An arginine on a helix of the target, a bacterial PTS sugar transporter subunit IIA, marked the binding site, its long charged side chain lying beside a run of mostly nonpolar residues. A 67-residue minibinder was varied against this surface. Every structure and outcome here reflected a computed view of the interface, and none came from an experiment.

Target sequence: MTTDELVENMNADLFVGDFKAASKSDALDSLTEAVVTGSDVNDRELVLGMLTNREQLGSTALEQGVAFPHGRSLAVKQLTILFARSKDGVDFESEDGKPTHLFFLILAPPQDTGNYYLQALGKIAELVRKDNVRQALMEVEDFDSMITLLKEAS

Starting binder: SNMTPKEKRDAIIKARIDDLEEQLGMRKINLMYAQDMGSPAYNAKIPGLKRAIPETEEAIAELRKLL

Predicted complex (target, then binder):
Amino acid sequence: MTTDELVENMNADLFVGDFKAASKSDALDSLTEAVVTGSDVNDRELVLGMLTNREQLGSTALEQGVAFPHGRSLAVKQLTILFARSKDGVDFESEDGKPTHLFFLILAPPQDTGNYYLQALGKIAELVRKDNVRQALMEVEDFDSMITLLKEAS
Amino acid sequence: SNMTPKEKRDAIIKARIDDLEEQLGMRKINLMYAQDMGSPAYNAKIPGLKRAIPETEEAIAELRKLL
């Protein structure tokens, strides 16, 4: 998946620039609410349950304040990507003990032709492993600025 | 169900392959991300990830032979 293909699967209704959550469970609940509000994902409790179960297998938080809550669900019609930024950070149970500031929620249907779900995960991780990209994501003011940043960083 | 015994068996094998392919993809992503971090905690994970990737590829290949 190219960066141009990735950003075609993102939209402004799934950009949460001032994300706040008191705990990991509150963060999962709030991310689920945001994706249901901003997309055609149609079963809030099914998605929340799936994300909760996925996190119990091991945190999707990576080091340096990034997390990739992800999964497949019958509630999801197509690859769905939500970005959320917490300026204060959330304890998302990262192995480095640091708070998570940048969330990429990635949802796919149970069968995803071409495996775009893993391709999107991989492309985002490739971009955000760079310190300058993570730092710049903390400063973007809107969706269009974020898209420009991701294209320039590729 | 109107599936034959072979069709039921093949469906189970294909579901296991799909699960292993997702695990393989996630291991590759974690390895790529870990190598750029350089922290002692991530460096400790690298040998396990490097070992698990070819083991998972081999498991997928063996399952595909059963189809």
């Amino acid at each position: 998946m190219t960066t141009d293909e990735l950003v075609e699967n993102m939209n402004a209704d799934l950009f949460v620039g001032d994300f706040k959550a008191a705990s990991k469970s509150d963060a999962l609940d709030s991310l689920t609410e945001a994706v249901v509000t901003g997309s055609d994902v149609n079963d809030r409790e099914l998605v929340l349950g799936m994300l909760t179960n996925r996190e119990q297998l091991g945190s999707t938080a990576l080091e340096q304040g990034v997390a990739f809550p992800h999964g497949r669900s019958l509630a999801v019609k197509q690859l769905t990507i939500l970005f959320a930024r917490s300026k204060d950070g959330v304890d998302f149970e990262s192995e480095d003990g640091k708070p998570t500031h940048l969330f990429f929620l990635i949802l796919a249907p149970p069968q995803d032709t071409g495996n775009y779900y893993l391709q999107a995960l991989g492309k985002i991780a490739e971009l955000v492993r760079k310190d300058n990209v993570r730092q710049a994501l903390m400063e973007v003011e809107d969706f269009d600025s974020m898209i420009t940043l991701l294209k320039e960083a590729s | 169900s109107n599936m034959t015994p072979k069709e039921k068996r093949d469906a189970i094998i294909k579901a296991r392959i799909d699960d292993l392919e997702e695990q393989l993809g996630m291991r590759k992503i974690n390895l790529m991300y870990a190598q750029d971090m350089g922290s002692p905690a991530y460096n400790a994970k690298i040998p396990g990830l490097k070992r698990a990737i070819p083991e998972t590829e081999e498991a997928i290949a063996e399952l595909r032979k059963l189809l």

That arginine, the target's Arg129, formed a salt bridge with Asp36 on the binder's first helix. This helix also lay across the target's Leu118, Leu121, Gly122 and Ala125 and reached its strand residues His70 and Arg72. The binder's second helix met the target's loops at Glu63 and Glu95. All mutations were in the binder, and each candidate was compared with the reference, meaning the best design up to that point.

The first candidate carried Y33V. Tyr33, on the first helix, had rested against the target's Leu62, Glu63, Val128 and Arg129 and hydrogen-bonded to the Glu63 backbone. The result was a large predicted loss, with no reliable placement of the binder. A short, branched valine probably could not span the space the ring had filled.

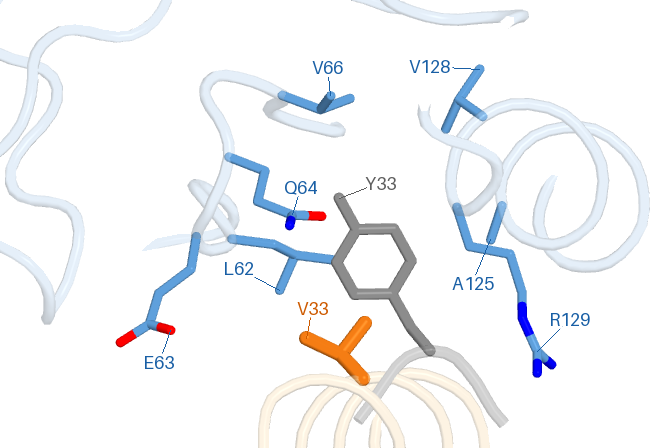
Y33V near the target's Leu62, Glu63 and Arg129, with the old side chain gray, the new one orange and target residues blue. Here and below, any dashes link polar atoms that lie close in one sampled model; the discussion ignores those that don't recur across predictions.

Y33K replaced the same tyrosine, while M32L changed its neighbor, which had touched the target's Ala125, Glu126 and Arg129. This candidate was expected to be a much weaker binder, and its position was uncertain. Lysine may have brought positive charge too near Arg129, although the two mutations were not tested apart.

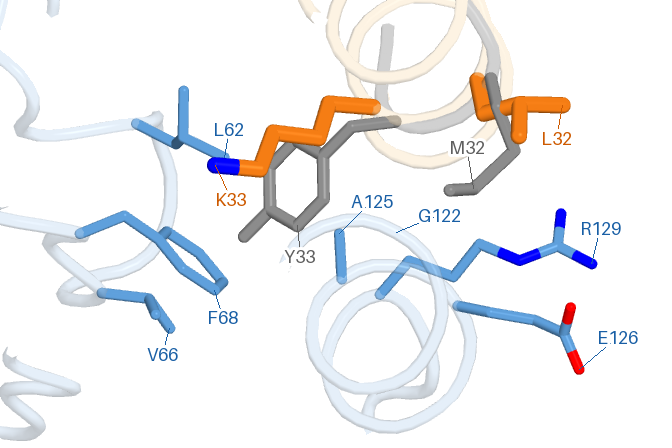
Y33K and M32L, laid onto the reference pose, near the target's Leu62, Ala125 and Arg129.

D36W altered the binder's salt-bridge partner for Arg129, and Y42K altered a second-helix tyrosine lying against the target's Glu63. Together they were predicted to be strongly deleterious. No trustworthy complex emerged, so the lost charge pair and the lost ring both remained possible causes.

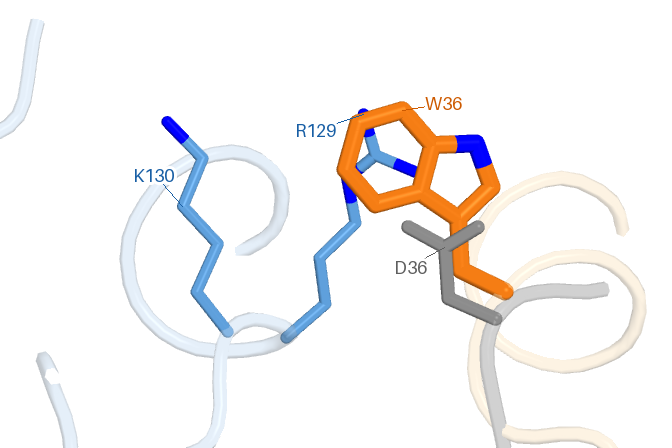
D36W, laid onto the reference pose, beside the target's Arg129 and Lys130.

Another candidate changed that aspartate through D36L and added E21I, where the glutamate had only grazed the target's Leu118. It was far inferior by the score and had no dependable binding geometry. Since Glu21 had made so little contact, removal of the salt bridge seemed the likelier explanation.

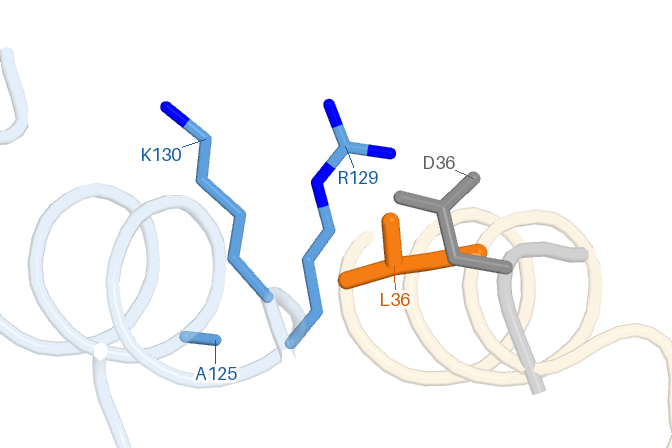
D36L, overlaid on the reference pose, with the target's Ala125 and Arg129.

M26L, Y33L and D36L put leucine at three first-helix positions: the methionine against the target's His70 and Leu118, and the tyrosine and aspartate beside its Arg129. A large predicted loss followed, and the binder could not be placed with confidence. Leucine suits helices, but it presumably could not stand in for such varied shapes and charges at once.

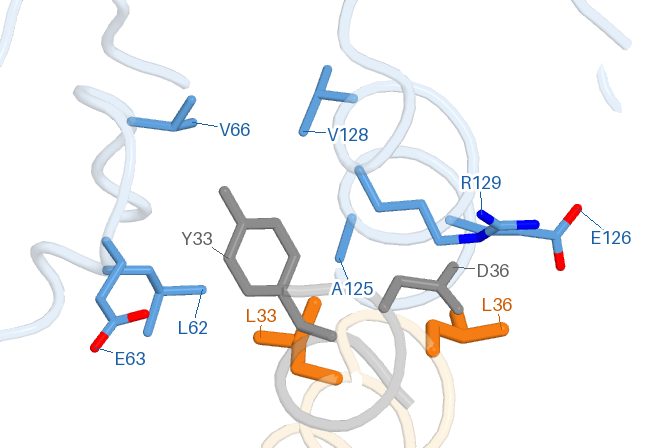
Y33L and D36L facing the target's Leu62, Val128 and Arg129.

I29F enlarged a residue that sat on the target's Leu121 and Gly122. With it came S39F, in the binder's loop, and Y42N, at positions that had respectively hydrogen-bonded to and leaned on the target's Glu63. Much weaker binding was expected, and no clear arrangement was found. Crowding at position 29 or loss of the Glu63 contacts could have been responsible.

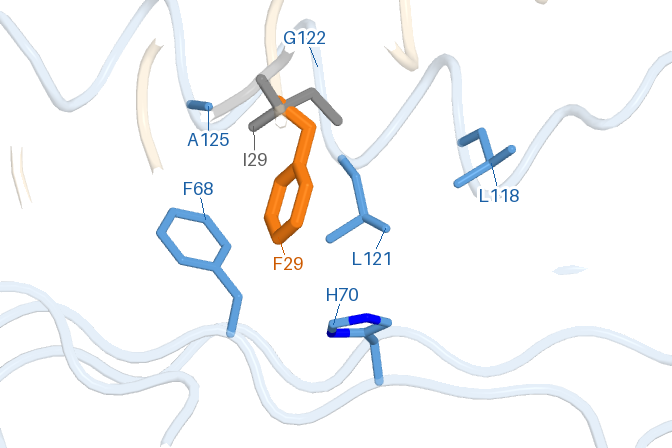
I29F among the target's Phe68, Leu121 and Gly122.

Next came N30L, M32W and S39T. The binder's Asn30 had brushed the target's Leu62, Met32 had lain along the target helix, and Ser39 had supplied that hydrogen bond to Glu63. The set was predicted to be highly deleterious, leaving the docking unresolved. Tryptophan's bulk was one plausible cause.

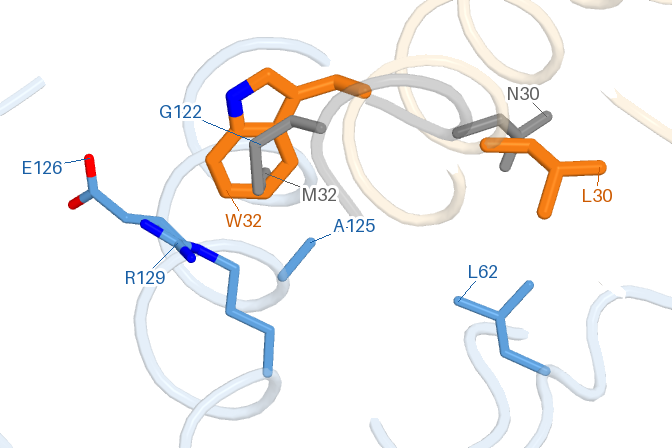
M32W and N30L near the target's Leu62, Ala125 and Glu126.

K45R exchanged a second-helix lysine that formed a salt bridge with the target's Glu95. It gave a predicted gain and entered the reference. Arginine kept the bridge and also packed against Glu95, suggesting that its broad, flat charged group met the glutamate more fully.

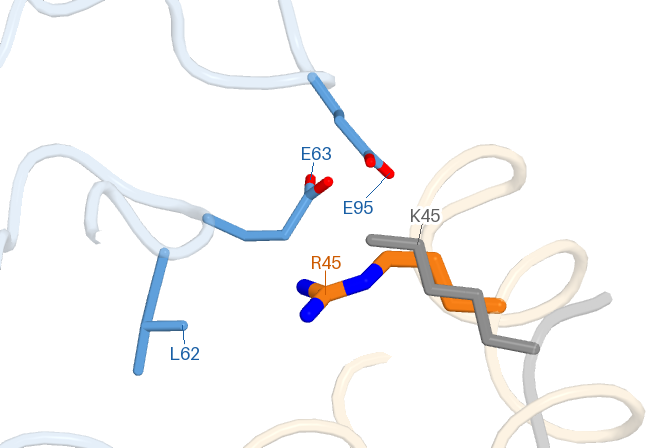
K45R with the target's Glu63 and Glu95.

D18M changed a first-helix aspartate that had no persistent contact with the target. The candidate was inferior by the score and was dropped. Met18 reached the target's Arg72, and the binder's Met32 gained contact with the target's Arg129. These added contacts did not explain the decline.

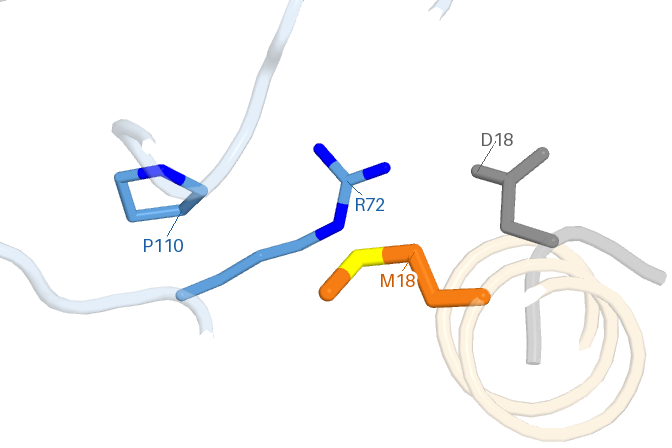
D18M beside the target's Arg72 and Pro110.

Y33F removed the hydroxyl from the tyrosine that hydrogen-bonded to the target's Glu63 backbone. This was predicted to be deleterious, and the reference stood. The ring now touched the target's Leu62, Phe68, Ala125 and Arg129, but the hydrogen bond was gone, as was the salt bridge from the binder's Glu22 to the target's Arg72. Those losses may have outweighed extra packing by the binder's Ile29 and Met32.

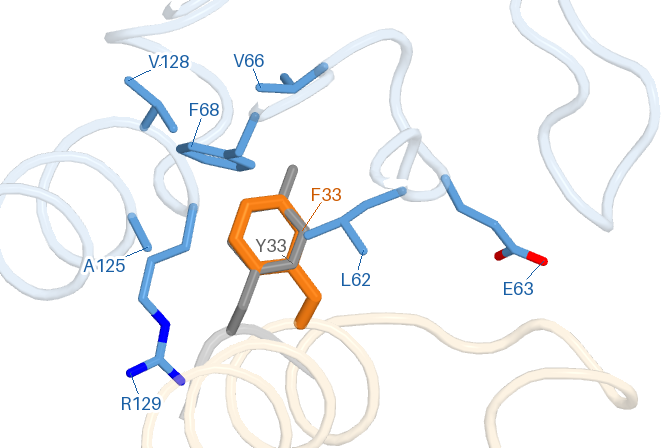
Y33F among the target's Leu62, Glu63, Phe68 and Arg129.

Y33F was then paired with G25L, at a first-helix glycine that had scarcely reached the target's Leu118. The pair was expected to make a stronger binder, and both were carried forward. Leu25 covered the target's Leu118, Leu121 and Gly122, while the binder's Glu22 traded its Arg72 bridge for contacts with the target's His70 and Leu118. Because Y33F alone had been a loss, the credit pointed to leucine, which probably filled a nonpolar gap and steadied the helix.

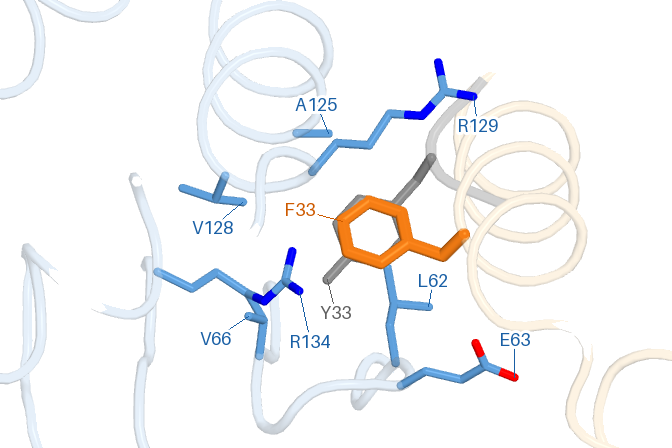
Y33F in the paired candidate, near the target's Leu62, Val128 and Arg129.

D18M and A44G changed two residues without lasting target contacts, and R45K reverted the arginine lying against the target's Glu95. Superior by the score, this candidate became the reference. Met18 rested on the target's Arg72, Lys45 formed a salt bridge with Glu95, and Gly44 made no steady contact. The earlier single mutations had favored Asp18 and Arg45, so either Gly44 or the changed background may have mattered; the contacts did not settle which.

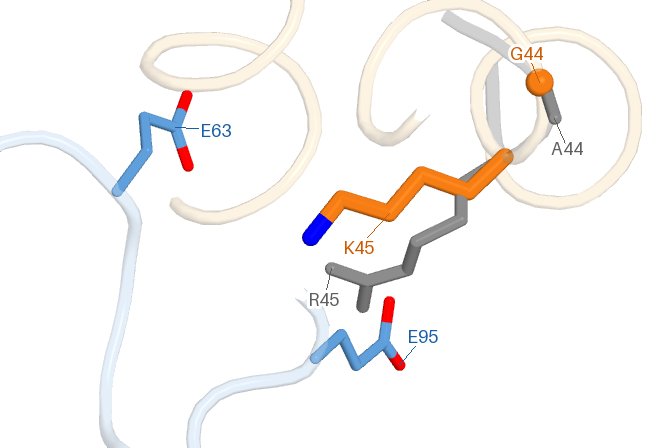
R45K and A44G with the target's Glu63 and Glu95.

M18Y, E22Q and F33Y came together. On the target, Met18 had touched Arg72, Glu22 had hydrogen-bonded to His70 and Tyr117, and Phe33 had sat between Leu62 and Arg129. The predicted loss was large, with no credible bound pose. A bulky ring at position 18 or the missing charge at 22 might have contributed, but no mutation was isolated.

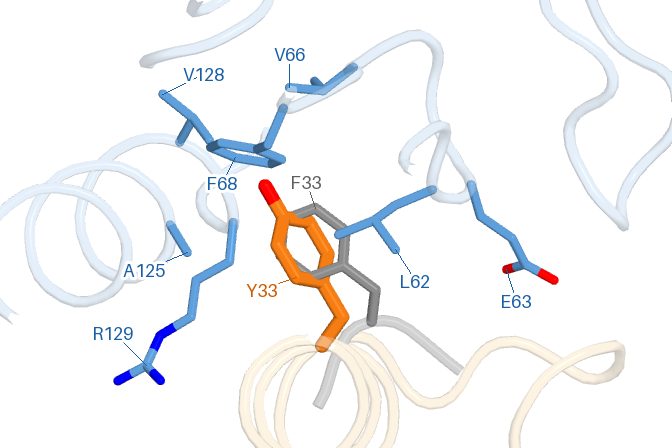
F33Y near the target's Leu62, Phe68 and Arg129.

P47A replaced a second-helix proline that made no stable contact with the target. It was predicted to be beneficial and was kept. Alanine made no such contact either, so the interface offered no explanation. Proline lacks the backbone hydrogen used in helical hydrogen bonds, and alanine may simply have supported the fold better.

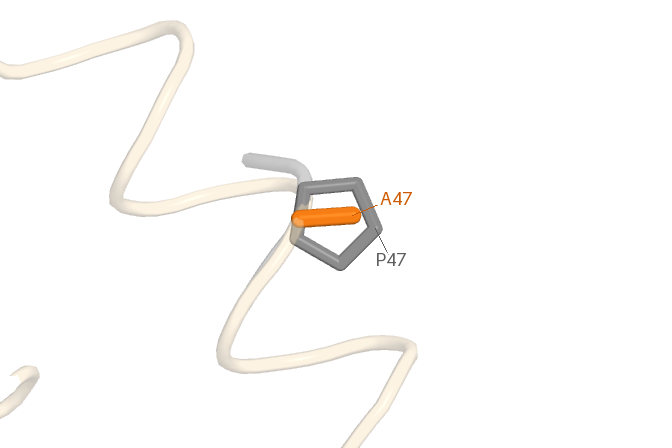
P47A, with no target residue close enough to be drawn.

M18R, E21K and I29P changed the methionine on the target's Arg72, the glutamate skimming its Leu118, and the isoleucine on its Leu121 and Ala125. This candidate was far inferior by the score. The binder adopted a different pose, with Pro29 against the target's Leu62, Phe68 and Leu121. Proline could have distorted the first helix, and Arg18 could have been repelled by Arg72.

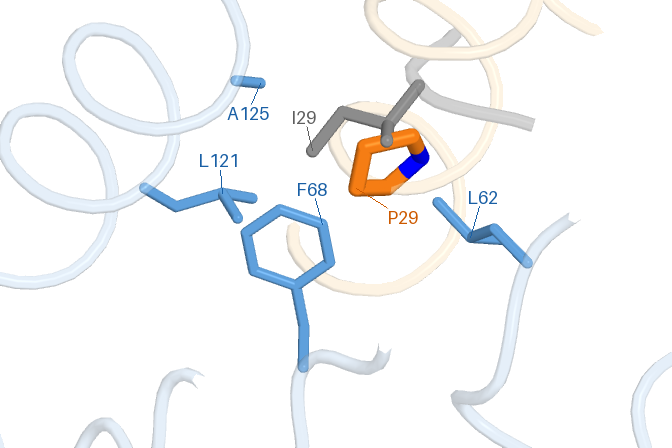
I29P with the target's Leu62, Phe68 and Leu121.

F33L replaced the ring nestled among the target's Leu62, Val66, Ala125, Val128 and Arg129, while A34V enlarged a residue just within reach of its Glu63. A much weaker binder was expected. Val34 met Glu63, but Leu33 retained only Leu62 and Arg129, and the binder's Tyr42 lost a hydrogen bond to the target's Asp96. An underfilled pocket was the likely problem, though valine may have shared the blame.

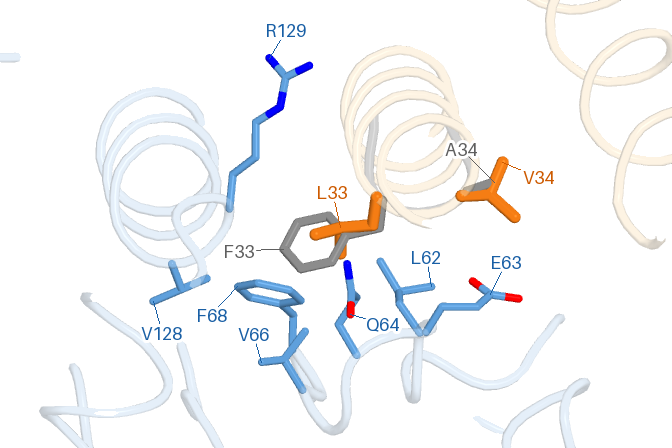
F33L and A34V near the target's Leu62, Glu63 and Arg129.

I29R alone altered the isoleucine covering the target's Leu121 and Ala125. It was predicted to be severely deleterious. Arginine touched the target's Gly122 and Ala125 and hydrogen-bonded to the Gly122 backbone, but left Leu121. That bond probably could not repay the cost of placing a charge on a nonpolar patch.

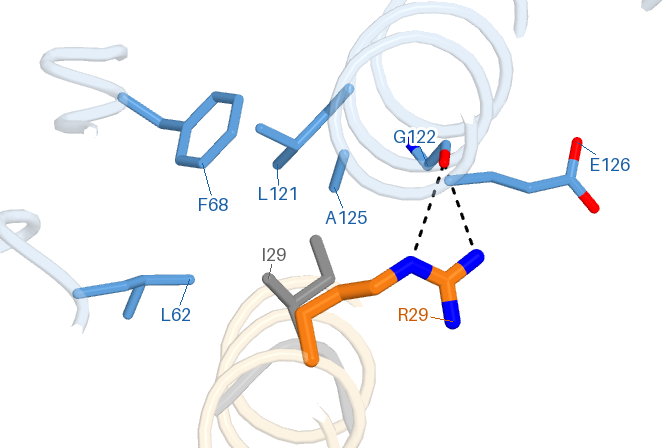
I29R beside the target's Leu121, Gly122 and Ala125.

F33Y, now by itself, restored the hydroxyl to the ring between the target's Leu62 and Arg129. The mutation was predicted to be about neutral and was not adopted. Tyrosine kept most of the packing and hydrogen-bonded to the target backbone at Ala125 and Arg129. Those bonds perhaps only offset the cost of taking the hydroxyl out of water.

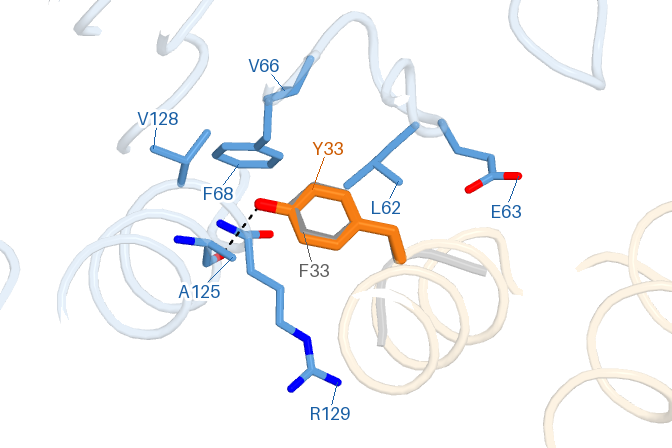
F33Y among the target's Val66, Ala125 and Arg129.

E22L replaced the glutamate bonded to the target's His70 and Tyr117, and N30R replaced the asparagine against its Leu62. The candidate was roughly equal by the score, so the reference remained. Leu22 kept the packing without the hydrogen bonds. Arg30 bonded to the target's Ser59 backbone but approached its like-charged Arg54, and the binder's Tyr42 lost its bond to the target's Asp96. Gains and costs may have cancelled.

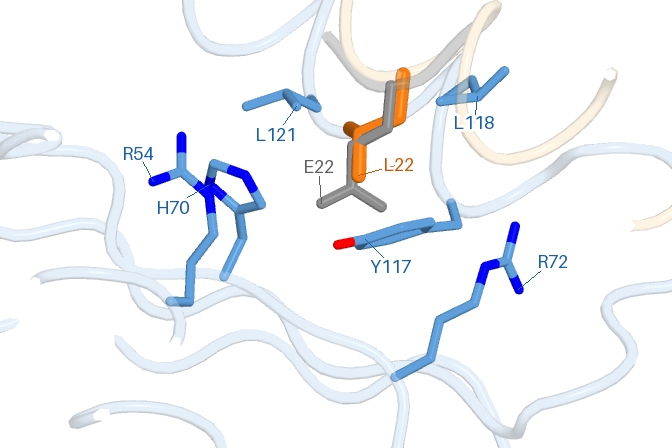
E22L near the target's His70, Tyr117 and Leu118.

The best design overall was the reference established by P47A. It differed from the start by D18M, G25L, Y33F, A44G and P47A, with position 45 back at lysine. Its interface was modelled confidently, and it was expected to be a much stronger binder than the starting design.

Final binder: SNMTPKEKRDAIIKARIMDLEEQLLMRKINLMFAQDMGSPAYNGKIAGLKRAIPETEEAIAELRKLL

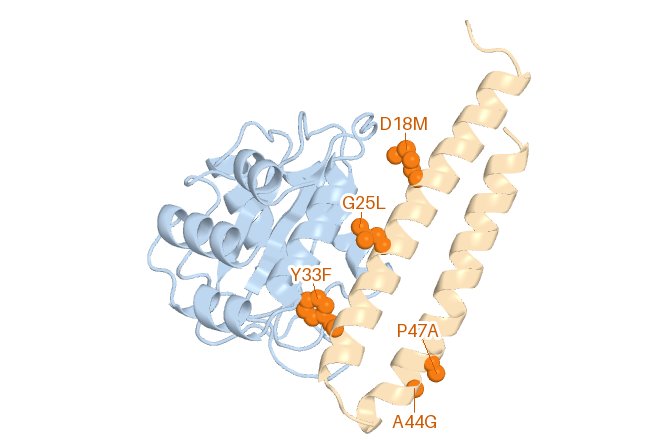
The whole final complex, with the target pale blue, the binder pale orange and side chains that differ from the start as orange spheres.

The predictions favored a nonpolar face on the binder's first helix, with Leu25, Met26 and Ile29 covering the target's surface from Leu118 to Ala125. They also favored an aromatic ring at binder position 33, between the target's Leu62 and Arg129; tyrosine was better than phenylalanine in one background and comparable in another. Around this core, the preferred binder kept Asp36 opposite the target's Arg129, Tyr42 by its Glu63 and Asp96, and a positive side chain at 45 facing its Glu95, although the evidence for Asp36 and Tyr42 came only from combined mutations. Binder position 22 appeared to accept glutamate or leucine against the target's His70 and Tyr117, and alanine was preferred to proline at 47. The predictions argued against arginine at 29, and against every combination that put proline or phenylalanine there, removed the ring at 33 or gave up the acid at 36.